The starting design was an antibody Fv directed at a HicB-like antitoxin domain-containing protein from Chlorobiales. Nothing was measured experimentally: all structures and binding effects are computational predictions.

Target sequence: MKKYLIVIEKSDDGYLAWSPDLEGCTATGETKRDAERNMHDAIKMHLHWLSIDGFPIPEPKSRAGYVQIAA

Starting design: VH: EVKLVESGGGLVQPGGSLKLSCATSGFSFDKYAMYWVRQNSEKRLEWVAFISVGGTRQFYADIVKGRFTISRDNAKNTLYLQMSRLKSEDTAMYYCTRLPKGTPINGIYYPDTRDWGQGTLVTVSA VL: DIQMTQTTSSLSASLGDRVTISCRASQDVDDYLNWYQQKPDGTVKLLIFYQGPLQSGVPSRFSGSGSGTDYSLTISNLEQEDIATYFCQQSYTPPMTFGGGTKLEIL

Computed backbone of the complex, before any changes:
């Protein structure tokens, strides 16, 4: 079982999800939860087609970090 | 418009050989895994062989393994099937196709291929 | 190899009817299940992929459903042009095998 970091951005039309470890794999949703669910399905299909096409499966390498800055 | 045109079929005796070709246009051939499917006289569709994007992986149905070789020439946008030691049960219409897959739209991957070619007939008869 | 079974090989119905065609996989195919239509002239079209989404240009009277090992294609409001043989195919893993087909005839 692999865990990929996802980033969810609020946009004008809802939410956009992506992963720094999975180039070109994105999903959208009207809510954050919809974007997460859709991103789970997008990752599943992305990895499936990489495997079928004979490409190596990218390893999860990214972790979230937060730095507190005085504004 | 995607086009796939199979050729090289014909009448051959058991034990004989044929090489099928599939000329493609209208898409970036080097970005797609490709495969051969056949339909016999009983109308059964049988998956025959698959070749990955870079040509590094090939898979064959058990009934053709060791007798058929799938290959591709990305410079010519052409897929091939070399058939050897042909048997009467290899009689079929042979189609080339690309695997239906898609790009994600709202978490759904829609396929970007829609067409099979017209096929090329292989008849194995004494 | 994953075996795909369509237990109904032939089906008769009337214009305007609703029919359901079943497909069973010998193991879980994780919704990687396609439906194809083959017209009497031999042409083959992809109707449905990933168990549900319709291919571009396919009428909304076609729908797919199912999960795991059990999938179905439903055709509502049958029209004359729907005379065809319908095949399922798993695209989960090579070899990407087909069902035996279900021939639909309209009375």
């Amino acid at each position: 079982m692999k865990k990929y970091l996802i980033v969810i951005e609020k946009s004008d039309d809802g939410y956009l999800a992506w992963s720094p470890d999975l180039e070109g794999c994105t999903a959208t949703g009207e809510t954050k939860r919809d974007a997460e669910r859709n991103m789970h399905d997008a990752i599943k299909m992305h990895l499936h087609w990489l495997s079928i096409d004979g490409f190596p499966i990218p390893e999860p390498k990214s972790r979230a970090g937060y730095v507190q800055i005085a504004a | 418009e995607v086009k796939l045109v199979e050729s090289g079929g014909g009448l051959v005796q058991p034990g004989g050989s044929l090489k099928l070709s599939c000329a493609t246009s209208g898409f970036s051939f080097d970005k797609y895994a490709m495969y051969w499917v056949r339909q016999n006289s009983e109308k059964r569709l049988e998956w025959v062989a698959f070749i990955s994007v870079g040509g590094t992986r090939q898979f064959y149905a058990d009934i053709v393994k060791g007798r058929f070789t799938i290959s591709r020439d990305n410079a010519k946008n052409t897929l091939y099937l070399q058939m050897s030691r042909l048997k009467s049960e290899d009689t079929a219409m042979y189609y080339c196709t690309r695997l239906p897959k898609g790009t994600p739209i709202n978490g759904i991957y829609y396929p970007d291929t829609r067409d099979w070619g017209q096929g090329t007939l292989v008849t194995v008869s004494a | 190899d994953i075996q795909m079974t369509q237990t109904t090989s032939s089906l008769s119905a009337s214009l305007g009817d609703r029919v359901t065609i079943s497909c069973r996989a010998s193991q879980d195919v994780d919704d990687y299940l396609n439906w194809y239509q083959q017209k009497p002239d031999g042409t083959v079209k992809l109707l449905i992929f990933y168990q549900g989404p319709l291919q571009s240009g396919v009428p909304s009277r076609f729908s797919g459903s199912g999960s795991g090992t059990d999938y179905s294609l439903t055709i509502s409001n049958l029209e004359q042009e729907d005379i065809a043989t319908y095949f399922c195919q798993q695209s989960y893993t090579p070899p990407m095998t087909f069902g035996g087909g279900t021939k639909l005839e309209i009375l």

Residues are numbered sequentially along each chain. The Fv sat mainly against a target helix. Light Asp30, Tyr32 and Tyr50 gathered around target Lys44, light Ser91 hydrogen-bonded through its backbone to target His48, and heavy Phe50 with light Pro94 and Met96 enclosed target Ile52. From CDR-H3, heavy Tyr109 and Leu99 rested on target Met45 and Trp49, and heavy Lys101 formed a salt bridge with target Asp53.

Each trial was built on the reference, the best design so far, and its mutations were kept only if it displaced that reference.

## Trial 1

With light Tyr92His + Met96Phe, the complex was predicted to be more stable. In CDR-L3, light residue 92 only grazed target His48 and Ile52, before and after. Light Phe96 kept methionine's contact with target Ile52 and added Trp49. An aromatic ring plausibly suited this hydrophobic patch, though neither mutation was tested alone. Both entered the reference.

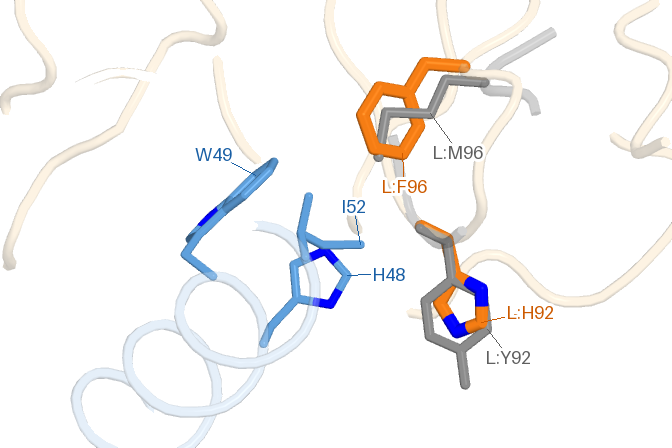
Light Met96Phe and Tyr92His by target His48, Trp49 and Ile52, with old side chains gray, new ones orange and target residues blue. Dashes in these pictures mark polar contacts in a single prediction; the text goes by what most predictions agree on, which may be fewer bonds.

## Trial 2

For heavy Gly55Glu + light Tyr32Trp, the modelled interface was likely worse than the reference's. Heavy residue 55, in CDR-H2, made no lasting contact either way. In CDR-L1, light Trp32 extended tyrosine's packing on target Lys44 and His48 to Met45 and Trp49, but lost the hydrogen bond to the Lys44 backbone. Light Ser91 also came off target Trp49, perhaps crowded by the larger ring.

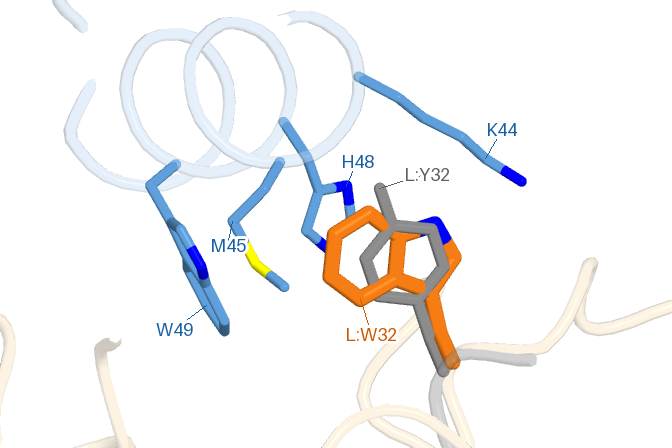
Light Tyr32Trp among target Lys44, Met45, His48 and Trp49.

## Trial 3

In predicted binding, heavy Gly107Asn was an improvement, and it joined the reference. The CDR-H3 glycine had only brushed target Thr28 and Asn38. Asparagine hydrogen-bonded to target Asn38, and this pairing of amides probably accounted for the gain.

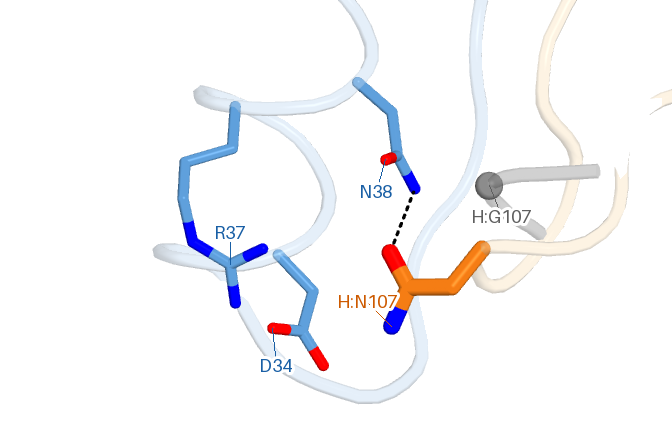
Heavy Gly107Asn near target Asp34, Arg37 and Asn38.

## Trial 4

The computed effect of light Tyr32Trp alone was a large reduction in binding. Tyrosine had packed on target Lys44 and His48 and hydrogen-bonded to the Lys44 backbone. The variant could not be placed reliably, so poor accommodation of the bulkier indole remained an inference.

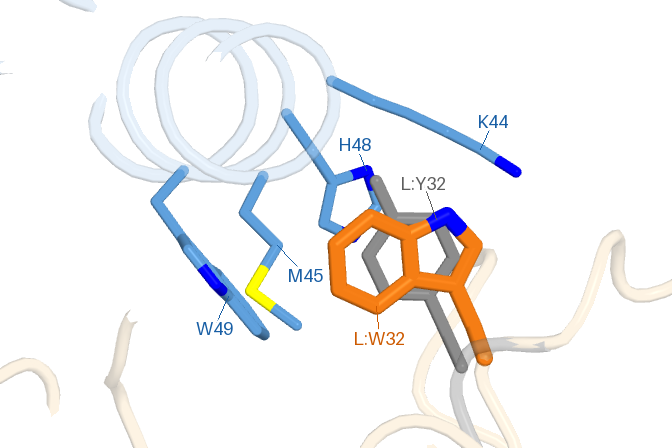
Light Tyr32Trp with target Lys44, Met45, His48 and Trp49.

## Trial 5

Heavy Pro104Met left the antibody a weaker binder in the prediction. Both side chains lay against target Asn38, so the contacts did not explain the loss. Proline's rigidity may have helped shape CDR-H3.

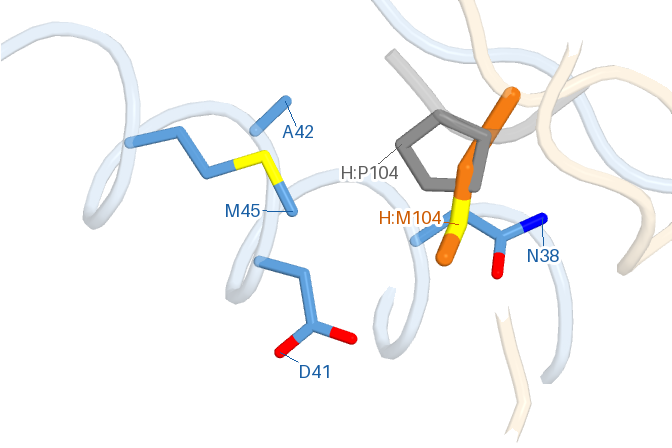
Heavy Pro104Met near target Asn38, Asp41, Ala42 and Met45.

## Trial 6

With heavy Gly102Val + light Pro94His, the complex was expected to be far less stable. No dependable binding mode emerged. Heavy Gly102 had made no consistent contact, while light Pro94 had rested on target Ile52. Valine could have restricted CDR-H3, or the more polar histidine could have disturbed the hydrophobic packing.

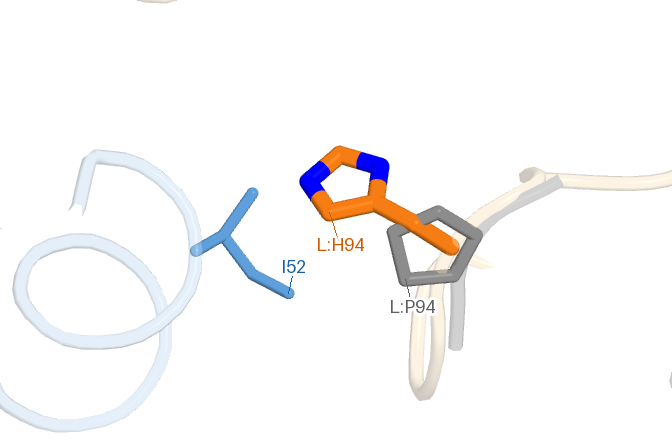
Light Pro94His by target Ile52, with the variant laid onto the earlier pose.

## Trial 7

For light Tyr32Trp + Ser91Thr, the predicted interface was likely poorer than the reference's. Light Trp32 again reached target Met45 and Trp49 while giving up the hydrogen bond to Lys44. Light Thr91 kept its backbone hydrogen bond to target His48 but lacked serine's packing on Trp49. That loss had also occurred with serine present in trial 2, so it could not be pinned on threonine.

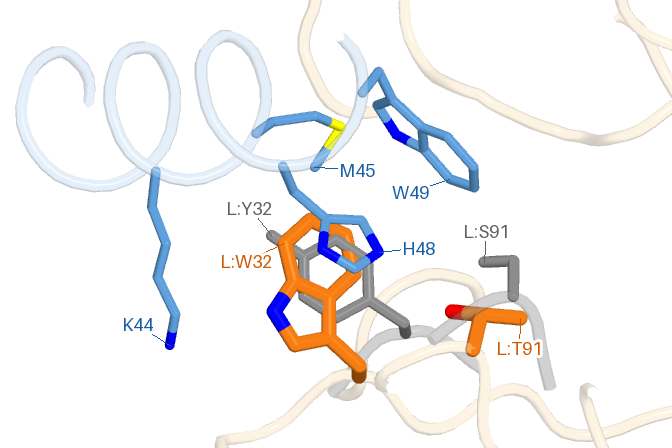
Light Tyr32Trp and Ser91Thr beside target Lys44, Met45, His48 and Trp49.

## Trial 8

In computed binding, heavy Tyr109Arg was a step backward. The CDR-H3 tyrosine had hydrogen-bonded to target Asp41 and packed on Met45. Arginine might in principle have paired with the aspartate, but it held no stable contact. The site seemed better served by a ring bearing a hydroxyl.

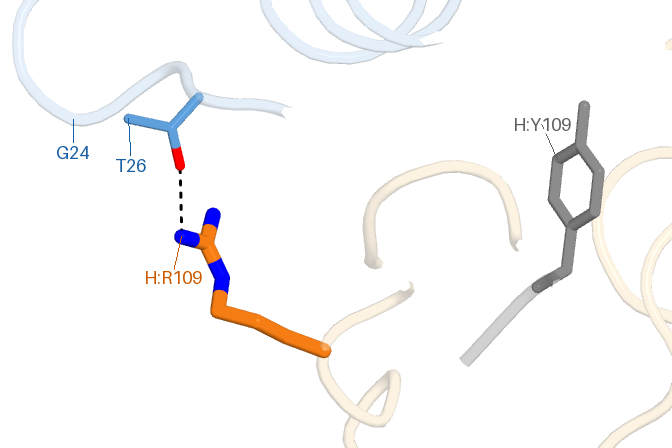
Heavy Tyr109Arg with target Gly24 and Thr26, the old binder laid onto the new pose.

## Trial 9

The predicted effect of heavy Asn106Asp + light Phe96Tyr was a large drop in binding. The variant's placement was uncertain. Heavy Asn106 had lightly touched target Thr28, Gly29, Glu30 and Asn38, so aspartate risked repulsion from Glu30. Light Phe96 had packed on target Ile52, where an added hydroxyl might have been buried without a partner. Either could have been responsible.

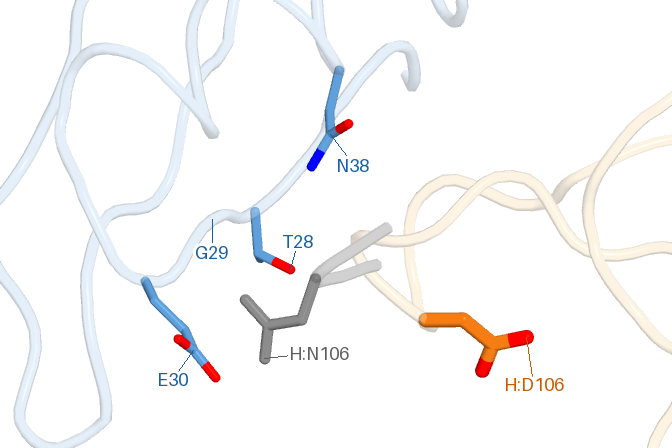
Heavy Asn106Asp near target Thr28, Gly29, Glu30 and Asn38, with the variant laid onto the earlier pose.

## Trial 10

Heavy Pro104Arg + light Tyr32Asp made the antibody a much weaker binder in the model, with no trustworthy pose. The pair removed the proline lying on target Asn38 and the ring lying on target Lys44 and His48. Any attraction between light Asp32 and target Lys44 apparently failed to compensate, though the two mutations could not be judged separately.

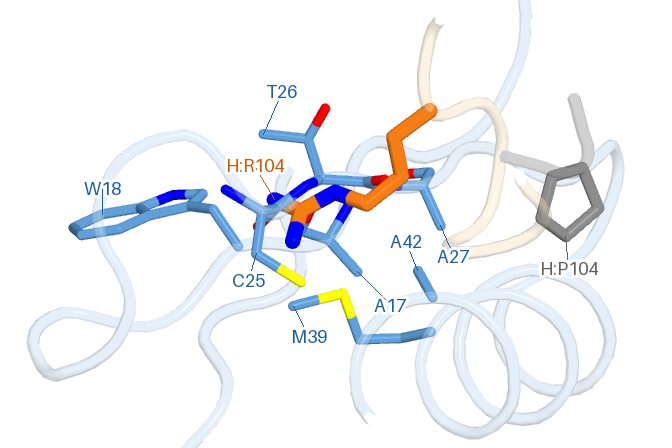
Heavy Pro104Arg near target Cys25, Thr26, Ala27, Met39 and Ala42, with the variant laid onto the earlier pose.

## Trial 11

With light Asp31Trp, the complex was predicted to be much less stable, and its arrangement was unresolved. The CDR-L1 aspartate had only skimmed target Lys44, so direct contacts explained little. Losing a negative charge near the lysine, or adding so much bulk, may have mattered.

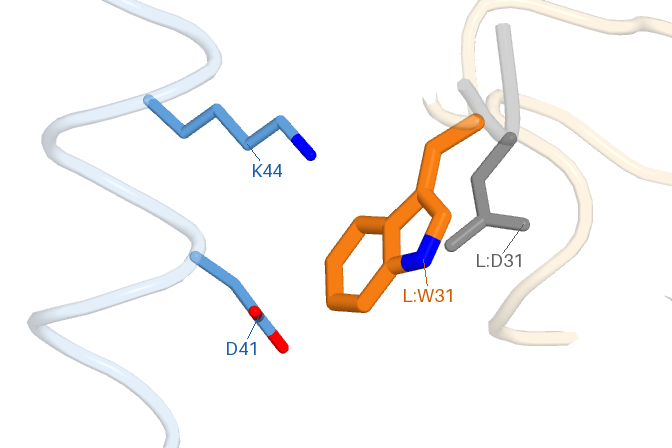
Light Asp31Trp near target Asp41 and Lys44.

## Trial 12

For heavy Lys101Pro, the modelled interface was likely far worse than the reference's. No convincing pose was found. Proline could not replace the salt bridge to target Asp53 and may also have distorted the CDR-H3 backbone.

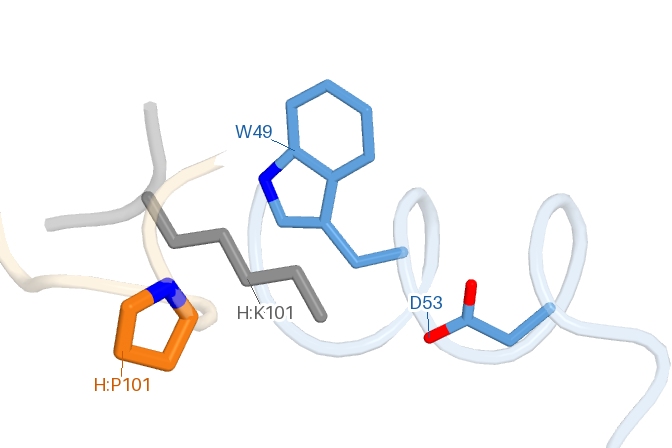
Heavy Lys101Pro by target Trp49 and Asp53, with the variant laid onto the earlier pose.

## Trial 13

In expected binding, heavy Ser52Tyr + Val53Arg was a step backward. Both original CDR-H2 residues had packed on target Asp53. Heavy Tyr52 lay on target Gly54 instead, while heavy Arg53 packed on target Asp53 and Phe55 and hydrogen-bonded to the Asp53 backbone. However, heavy Phe50 left target Ile52, and heavy Arg57 lost its hydrogen bonds to the backbone of target Ser51 and Ile52. The larger side chains seemed to displace their neighbours.

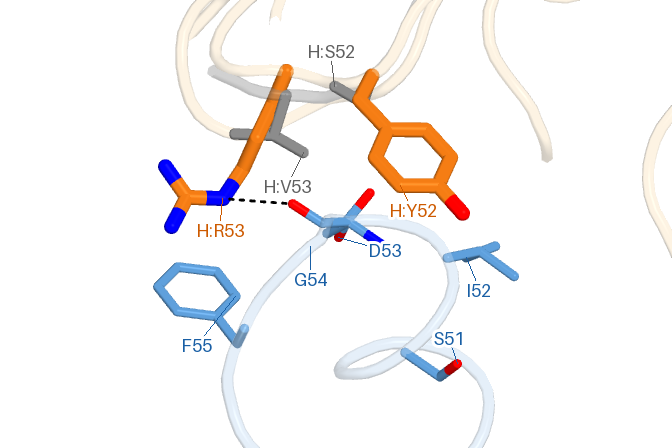
Heavy Ser52Tyr and Val53Arg along target Ser51 to Phe55, the old binder laid onto the new pose.

## Trial 14

The computed effect of heavy Ala33Asp + light Tyr32Phe was a large improvement in binding, and both entered the reference. Light Phe32 lost the hydrogen bond to the target Lys44 backbone but kept packing on Lys44 and His48 and added Met45. Light Asp30 also settled against target Lys44. In CDR-H1, heavy Ala33 had hardly touched target Asp53, and aspartate put a like charge close to it, normally a liability. Better light-chain packing was the more natural explanation, but neither mutation was isolated.

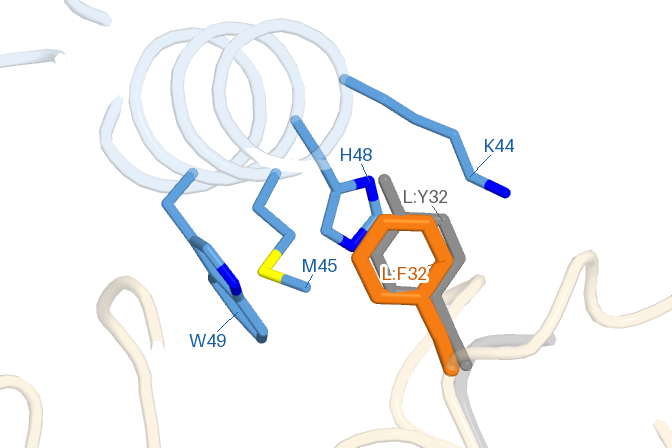
Light Tyr32Phe against target Lys44, Met45, His48 and Trp49.

## Trial 15

Light Phe32Trp left the antibody a far weaker binder in the prediction. Tryptophan kept phenylalanine's contacts and added target Trp49, but packing was lost between light Asp30 and target Lys44, light Ser91 and target Trp49, and heavy Val53 and target Phe55. Since phenylalanine had no hydroxyl to lose, ring size looked like the common problem with light Trp32.

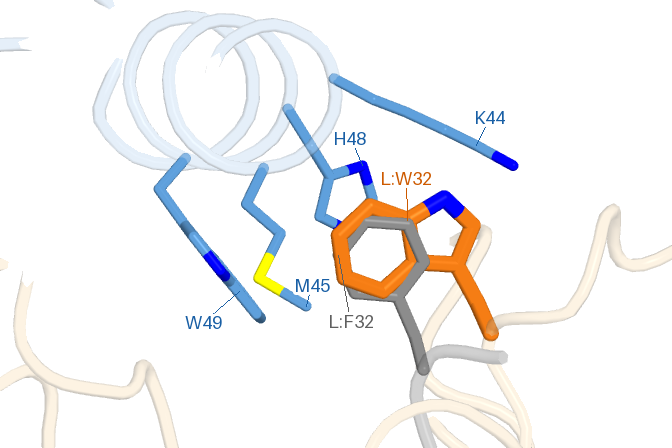
Light Phe32Trp among target Lys44, Met45, His48 and Trp49.

## What the predictions favored

The best design came from trial 14 and carried heavy Ala33Asp + Gly107Asn and light Tyr32Phe + Tyr92His + Met96Phe. It was predicted to bind far better than the start, with moderate confidence in its interface.

Final design: VH: EVKLVESGGGLVQPGGSLKLSCATSGFSFDKYDMYWVRQNSEKRLEWVAFISVGGTRQFYADIVKGRFTISRDNAKNTLYLQMSRLKSEDTAMYYCTRLPKGTPINNIYYPDTRDWGQGTLVTVSA VL: DIQMTQTTSSLSASLGDRVTISCRASQDVDDFLNWYQQKPDGTVKLLIFYQGPLQSGVPSRFSGSGSGTDYSLTISNLEQEDIATYFCQQSHTPPFTFGGGTKLEIL

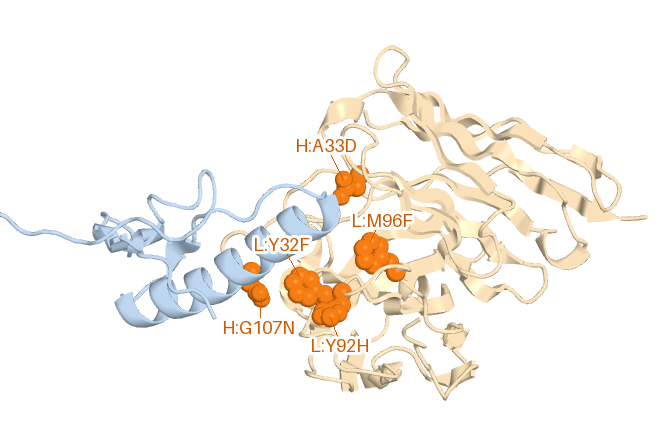
The whole final complex, with the target pale blue, the binder pale orange and side chains that differ from the start as orange spheres.

The predictions favored hydrophobic cover for the target helix: a phenylalanine-sized ring at light 32 against target Lys44, Met45 and His48, and light Phe96, light Pro94, heavy Phe50 and heavy Leu99 around target Trp49 and Ile52. Complementary charges flanked this patch, with light Asp30 on target Lys44 and heavy Lys101 on target Asp53. In CDR-H3, the models preferred heavy Pro104, Asn107 and Tyr109 to the alternatives tried, although the last two were not among the final model's main contacts.

They disfavored tryptophan at light 31 or 32, proline at heavy 101, and enlarging heavy 52 and 53 together. Extra contacts from a bigger side chain repeatedly came with losses at neighbouring positions.